# Designing a nanobody against a penicillin-binding C-terminal domain

The target is a penicillin-binding C-terminal domain-containing protein from the Bacteroidota/Chlorobiota group.

Target sequence: MAPGVAALTAPPDTLRSSATTGTPLIRALPAQLNNKPVSRYVLLEAPALSGVAGRSFAWIPEGTTPGTHDVRFRAQHPNAEPDTLVLRIELTS

Starting nanobody, numbered sequentially along the chain: EVQLVESGGGLVQAGGSLRLSCVASGIITDDNFLAWYRQPPGNERDWVATIYKRTTMYADSVKGRFTVSRDNAKNTLYLQMNSLEPEDTATYYCWDATRRIWGQGTLVTVSS

Here is the predicted structure of the unmutated complex.
């Protein structure tokens, strides 16, 4: 992901990751979006066997079809309206 | 229903070692996605290490110094921490992502 600039401004862009079935994916989420600190990430659309802890997304892609999978987060800010973040995962077998 | 309890934290000098334990009140198998996280003072909780089946993964900052392991017979997750640095000071939490539960944490303080 491009450092500190691109995909986290308006319009929101997509973070990208790769994963392999049967192998856990751990992905750090940005500390800031649209130049605002993120106080909390909340999963909006996420596959089974996934979770978010602080700024860390974790996923076990067991039983999930290979291909493109988008995970959507609500990024909450202390004194502003939330933003949406998308993590696009390319899952191979 | 299932609870995770961490132990083994304490005060240690830089360069020292500690072994953390996380005991589950329920059954742990290879199918549980288990992880260690840490929260440095005044900061967010950060991922440290994961074990799932025979796969282990580590954050770059701890790779080569920390080892995660599991003893299913004892329903226990371990974190062996070697070559500790002051930057490792944090409350360490175990997490079972499969059950979506956290332990209550154990404090590790590394003095210079």
């Amino acid at each position: 992901m491009a450092p500190g600039v691109a995909a986290l401004t308006a319009p929101p862009d997509t973070l990208r990751s790769s994963a392999t079935t049967g192998t856990p994916l751990i992905r750090a989420l940005p500390a800031q979006l649209n130049n605002k600190p993120v106080s909390r990430y909340v999963l909006l659309e996420a596959p089974a066997l996934s979770g978010v802890a602080g700024r860390s997304f974790a996923w076990i892609p067991e039983g999930t079809t290979p291909g493109t999978h988008d995970v959507r987060f609500r990024a909450q800010h202390p004194n502003a309206e939330p933003d949406t973040l998308v993590l696009r995962i390319e899952l191979t077998s | 229903e299932v609870q995770l309890v961490e132990s083994g934290g304490g005060l240690v000098q830089a360069g020292g070692s500690l072994r953390l334990s996380c005991v589950a009140s329920g059954i742990i198998t290879d199918d549980n996605f288990l992880a260690w996280y840490r929260q440095p003072p005044g900061n967010e909780r950060d991922w440290v290490a994961t074990i799932y089946k025979r796969t282990t993964m580590y954050a770059d900052s701890v790779k080569g110094r920390f080892t995660v392991s599991r003893d299913n017979a004892k329903n226990t997750l371990y974190l062996q921490m070697n070559s500790l640095e002051p930057e490792d000071t944090a409350t360490y939490y175990c997490w079972d992502a499969t059950r979506r539960i956290w332990g209550q944490g154990t404090l590790v303080t590394v003095s210079s």

All structures and binding outcomes here come from computation, and none has been measured.

## 1. What does F33W/Y52V/M57I do to the nanobody?

It is predicted to bind far worse than the starting design, which remains the template, the best design so far. In the template, CDR1's F33 lies against the target's P24, I26, A58 and I60. In CDR2, Y52 touches target P24 and I60 and hydrogen-bonds to E62, while M57 also meets P24. Valine cannot make that bond, but the variant has no reliable placement to show what goes wrong.

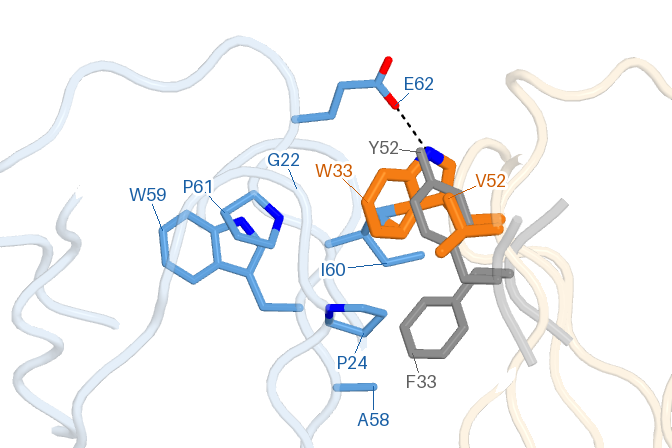
F33W and Y52V near target P24, I60 and E62, with old side chains gray, new ones orange and target residues blue. The close-ups each come from a single predicted structure, whose polar contacts are dashed; the description keeps to bonds found in a majority of the models.

## 2. How does F33W/Y52L/K53T fare?

Computed binding goes down sharply. The template holds target E62 through Y52 and a salt bridge from CDR2's K53. Leucine and threonine would give up the hydrogen bond and the charge pairing, though the model cannot position this variant with confidence.

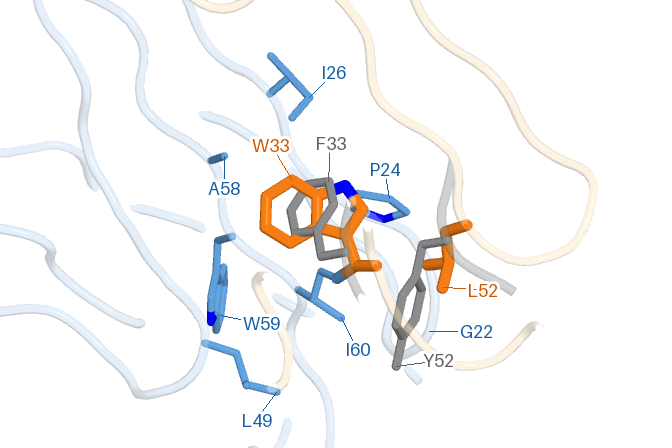
F33W and Y52L beside target P24, I26 and I60.

## 3. What comes of T50V/Y52I?

This variant is a poorer predicted binder, with an uncertain pose. CDR2's T50 only grazes target I26, so it has little to lose. The likelier cost is trading Y52's broad ring and hydroxyl for a short, branched side chain.

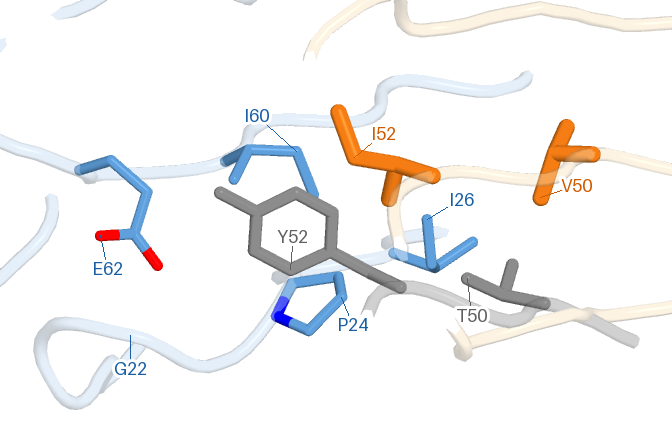
Y52I and T50V with target P24, I26 and E62.

## 4. What happens with F33Y/Y52F?

The pair is predicted to diminish binding greatly. In effect, a hydroxyl leaves binder position 52, where it can bond to target E62, and appears at 33, among nonpolar target residues. Either could hurt, and no dependable pose emerges to tell them apart.

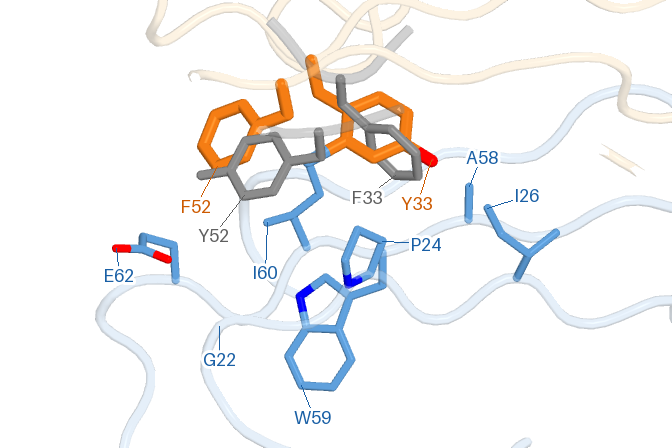
F33Y and Y52F near target P24, I60 and E62.

## 5. Where does F33P/T50V/Y52W lead?

Computed binding stays about level, and the template is kept. P33 retains only target I60, but V50 reaches P24, and W52 spreads across G22, P24, I60 and E62 without tyrosine's hydrogen bond. The nanobody shifts: framework Y37 loses target S56, while CDR3's W95 and R100 gain contacts around target S50. Gains and losses may cancel.

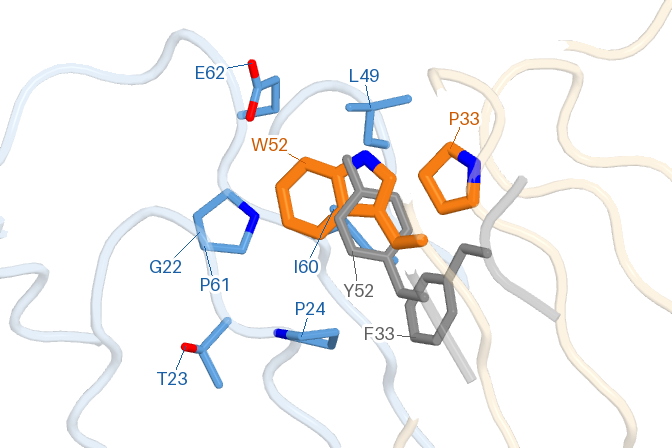
Y52W and F33P with target G22, P24 and I60.

## 6. What is the effect of F33L/K53R/T55K?

By the model, this variant is less likely to bind. Leucine offers less surface than F33, arginine keeps the charge that K53 presents to target E62, and lysine replaces a CDR2 threonine that just brushes P24. With the pose unresolved, contacts do not explain the drop.

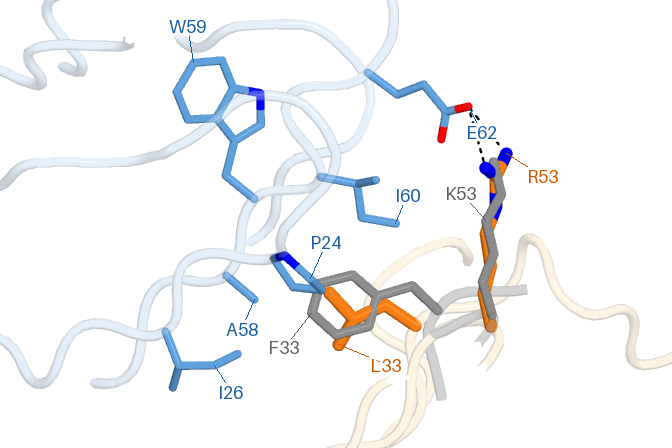
F33L and K53R beside target P24, I60 and E62.

## 7. How does the model judge T50S/Y52R/R100E?

It is predicted to bind worse, and its placement is doubtful. Serine trims a marginal contact with target I26, and arginine removes Y52's ring from P24 and I60. Glutamate cannot donate the hydrogen bond that R100 gives to the backbone of target S50.

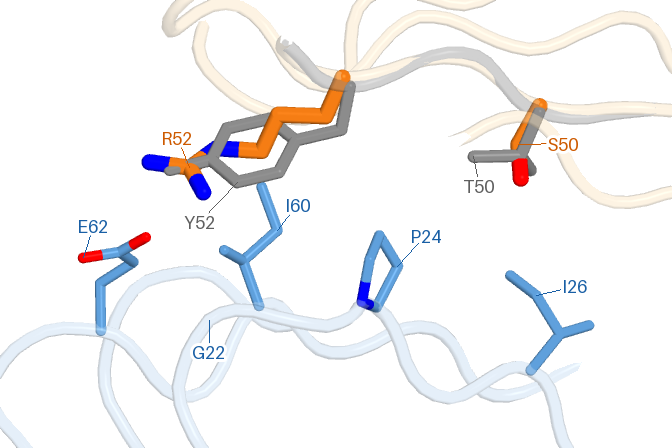
Y52R and T50S, laid onto the template's pose, near target P24, I26 and E62.

## 8. What about F33M/Y52R/W95M?

Computed binding goes down. Three aromatic side chains become flexible ones, including W95, which covers target G51 and A58. Losing those flat surfaces is a plausible cause, although no trustworthy pose confirms it.

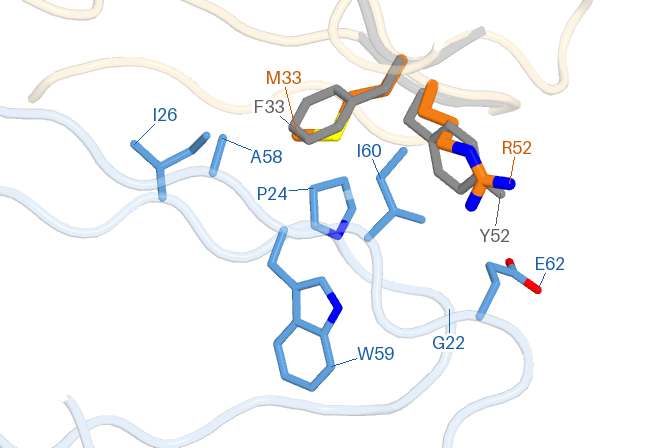
F33M and Y52R, laid onto the template's pose, near target P24, I60 and E62.

## 9. What does Y52W/T55K/A97L bring?

This variant is predicted to bind far better and becomes the template. W52 again covers target G22, P24, I60 and E62. K55 hydrogen-bonds to target T23 and the backbone of G22, which the shorter threonine did not. In CDR3, L97 reaches target A58 and I60, where alanine had no lasting contact. All three add contacts, so none can claim the gain alone.

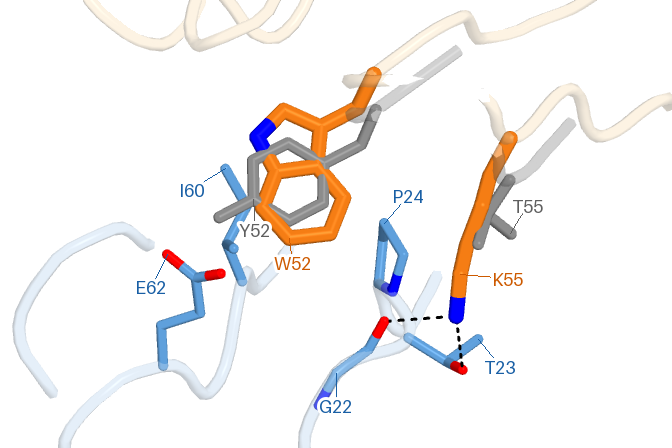
Y52W and T55K with target G22, T23 and P24.

## 10. How does T50Y/M57K/T98S compare?

It is a better predicted binder, and all three swaps enter the template. Y50 lays a ring against target P24 and I26, where threonine hardly reached. K57 gives up methionine's contact with P24, and CDR3 position 98 has no steady contact before or after. Elsewhere, L97 gains target S50 and Y37 loses its packing against S56. Y50 is the likeliest contributor, though it is not tested alone.

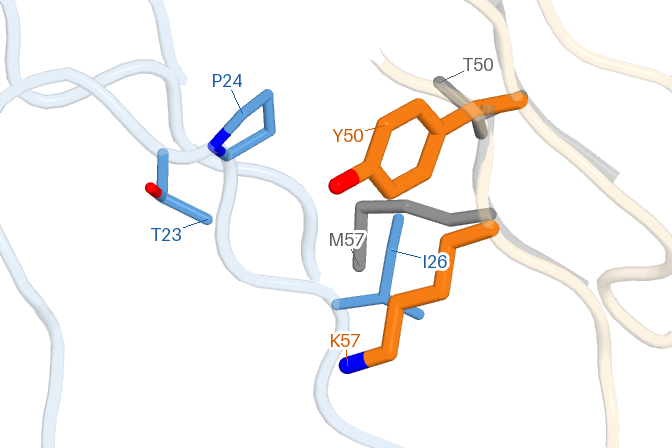
T50Y and M57K beside target T23, P24 and I26.

## 11. What follows from F33W/K53N/R100L?

The model finds this variant much less likely to bind and gives it no settled pose. Asparagine cannot keep K53's salt bridge to target E62, nor leucine R100's backbone bond. Tryptophan may also crowd F33's site at target P24, A58 and I60.

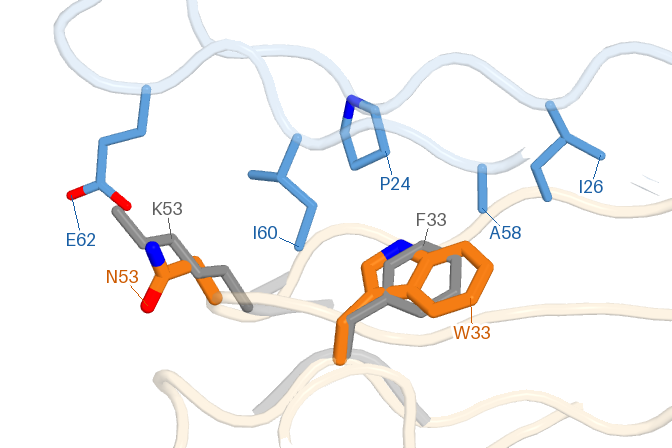
F33W and K53N near target P24, I60 and E62.

## 12. What is the result of F33S/Y50S/W95F?

Computed binding falls steeply. Two serines replace the rings that share target P24, and phenylalanine shrinks the ring lying over target A53 and A58. The pose is uncertain, so lost nonpolar coverage is only an inference.

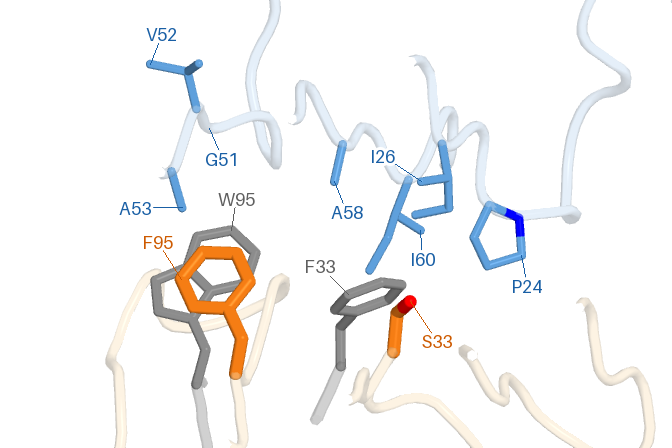
F33S and W95F with target P24, A53 and A58.

## 13. How does L97H/R100G turn out?

It is a much poorer predicted binder. H97 keeps leucine's contacts with target S50 and I60, adds G51 and A58, and hydrogen-bonds to the backbone of L49. Framework E44 also gains a salt bridge to target R55. But G100 loses the bond to target S50, F33 and W95 both leave A58, and Y37 touches S56 without its hydrogen bond. The new contacts apparently fail to repay those lost.

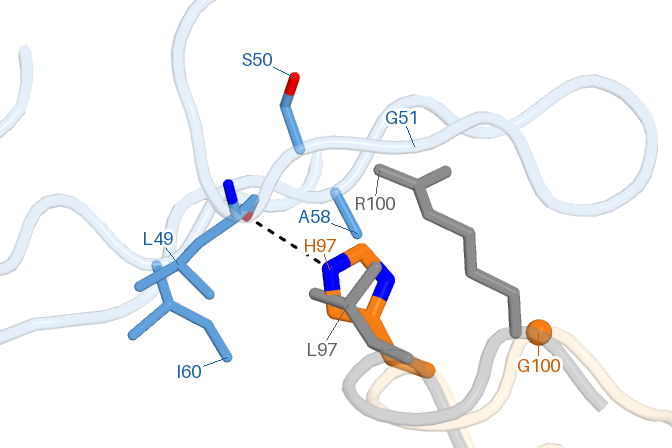
L97H and R100G beside target L49, S50 and I60.

## 14. What does the model make of F33L/Y50T/L97F?

These swaps are predicted to diminish binding substantially. L33 keeps target P24 and I60 but not A58, while T50 loses P24 and only skims I26. F97 trades target I60 for G51 and A58. As with H97, W95 leaves A58 and Y37 loses its hydrogen bond, even as E44 pairs with target R55. A ring at 97 may displace its neighbours, adding to the loss of Y50.

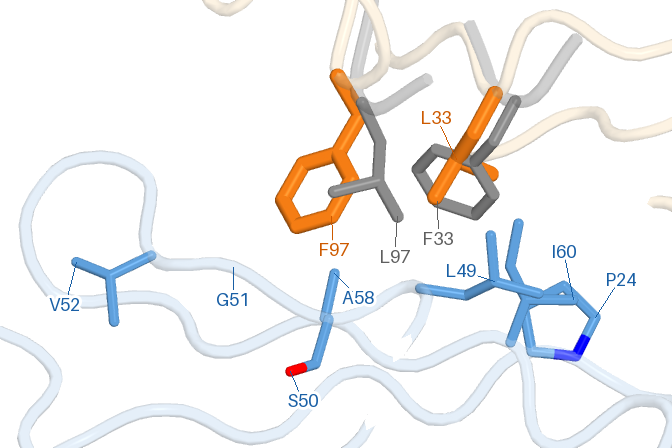
L97F and F33L near target P24, A58 and I60.

## 15. Where does Y50L/W95I/R100T leave binding?

Computed binding goes down a long way. L50 still meets target P24 and I26, but I95 keeps only A53, and T100 makes no steady contact. The nanobody moves, drawing F33 and W52 off target P24 and breaking K53's salt bridge to E62. New contacts with target L49, R55 and S56 do not seem to compensate.

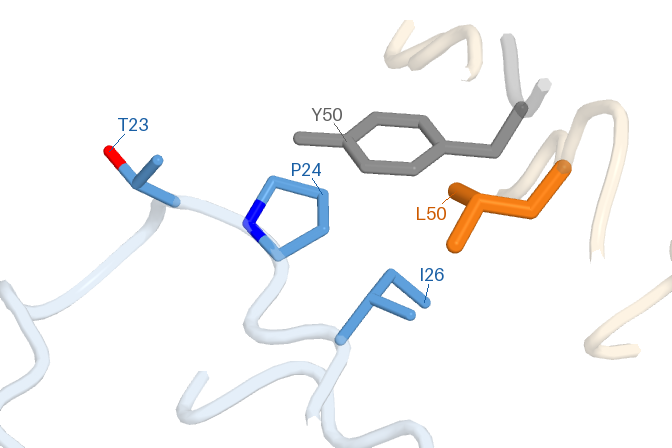
Y50L with target T23, P24 and I26.

## 16. And Y50I/R100M?

This variant is predicted to bind far worse. I50 preserves contact with target P24 and I26, and K57 gains a hydrogen bond to P24's backbone. The clear loss is R100's bond to target S50, which methionine's side chain cannot supply. That points toward the arginine, though isoleucine may also fit less well than tyrosine.

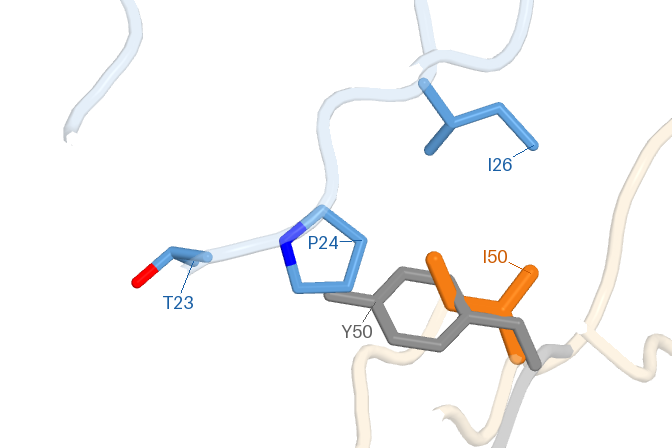
Y50I beside target T23, P24 and I26.

## 17. What happens under F33S/R100D?

By the model, binding becomes far less likely, and the variant cannot be placed reliably. Serine is probably too small and polar to cover target P24, A58 and I60. Aspartate offers a negative charge where R100 donated a hydrogen bond.

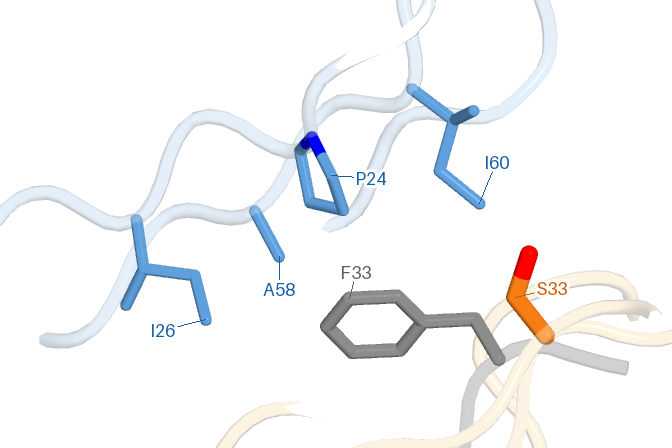
F33S near target P24, A58 and I60.

## 18. What does F33L/K53R change?

The pair is predicted to boost binding, and it is carried forward. L33 holds target P24 and I60 while releasing A58, and R53 only grazes E62, giving up the salt bridge. Meanwhile, E44 pairs with target R55 and Y37 regains its packing against S56. Those gains also occur in poorer variants, so they do not fully explain the result. Both swaps were in variant 6, which suggests that their value depends on the surrounding residues.

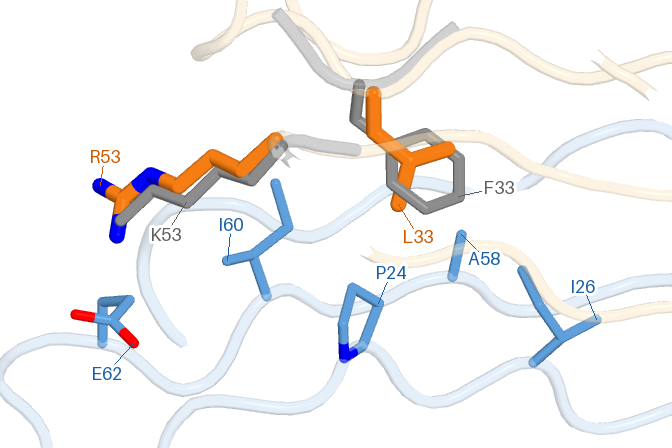
F33L and K53R with target P24, I60 and E62.

## What does this target want from a binder?

Variant 18 is the best overall and is predicted to bind far better than the start. It carries F33L/T50Y/Y52W/K53R/T55K/M57K/A97L/T98S.

Final sequence: EVQLVESGGGLVQAGGSLRLSCVASGIITDDNLLAWYRQPPGNERDWVAYIWRRKTKYADSVKGRFTVSRDNAKNTLYLQMNSLEPEDTATYYCWDLSRRIWGQGTLVTVSS

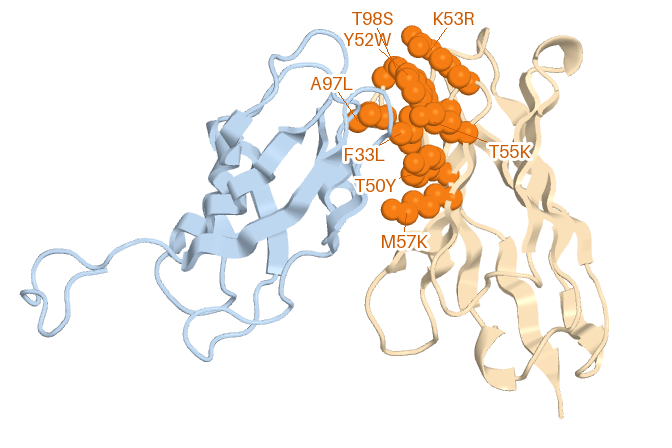
The whole final complex, with the target pale blue, the binder pale orange and side chains that differ from the start as orange spheres.

The predictions favor broad nonpolar coverage of the target's P24, I26 and I60, though no swap is tested alone. That means tryptophan at binder position 52, leucine at 33, and tyrosine at 50, which in the final design also hydrogen-bonds to P24's backbone. Beside this patch, a long donor such as lysine at binder position 55 reaches target G22 and T23. The salt bridge from binder position 53 to target E62 appears dispensable in this setting.

In CDR3, the model favors W95 over target A53 and A58, leucine at 97 against S50 and I60, and R100 bonding to the backbone of S50. The framework contributes too: Y37 meets target A53 and S56, E44 pairs with R55, W47 touches I26, and W102 rests against A53.

The predictions disfavor variants with tryptophan, tyrosine or serine at binder position 33, aliphatic residues, phenylalanine or arginine at 52, smaller side chains at 95, or rings at 97. Once Y50 is in place, every variant that replaces it is a poorer predicted binder, and the same holds throughout for R100.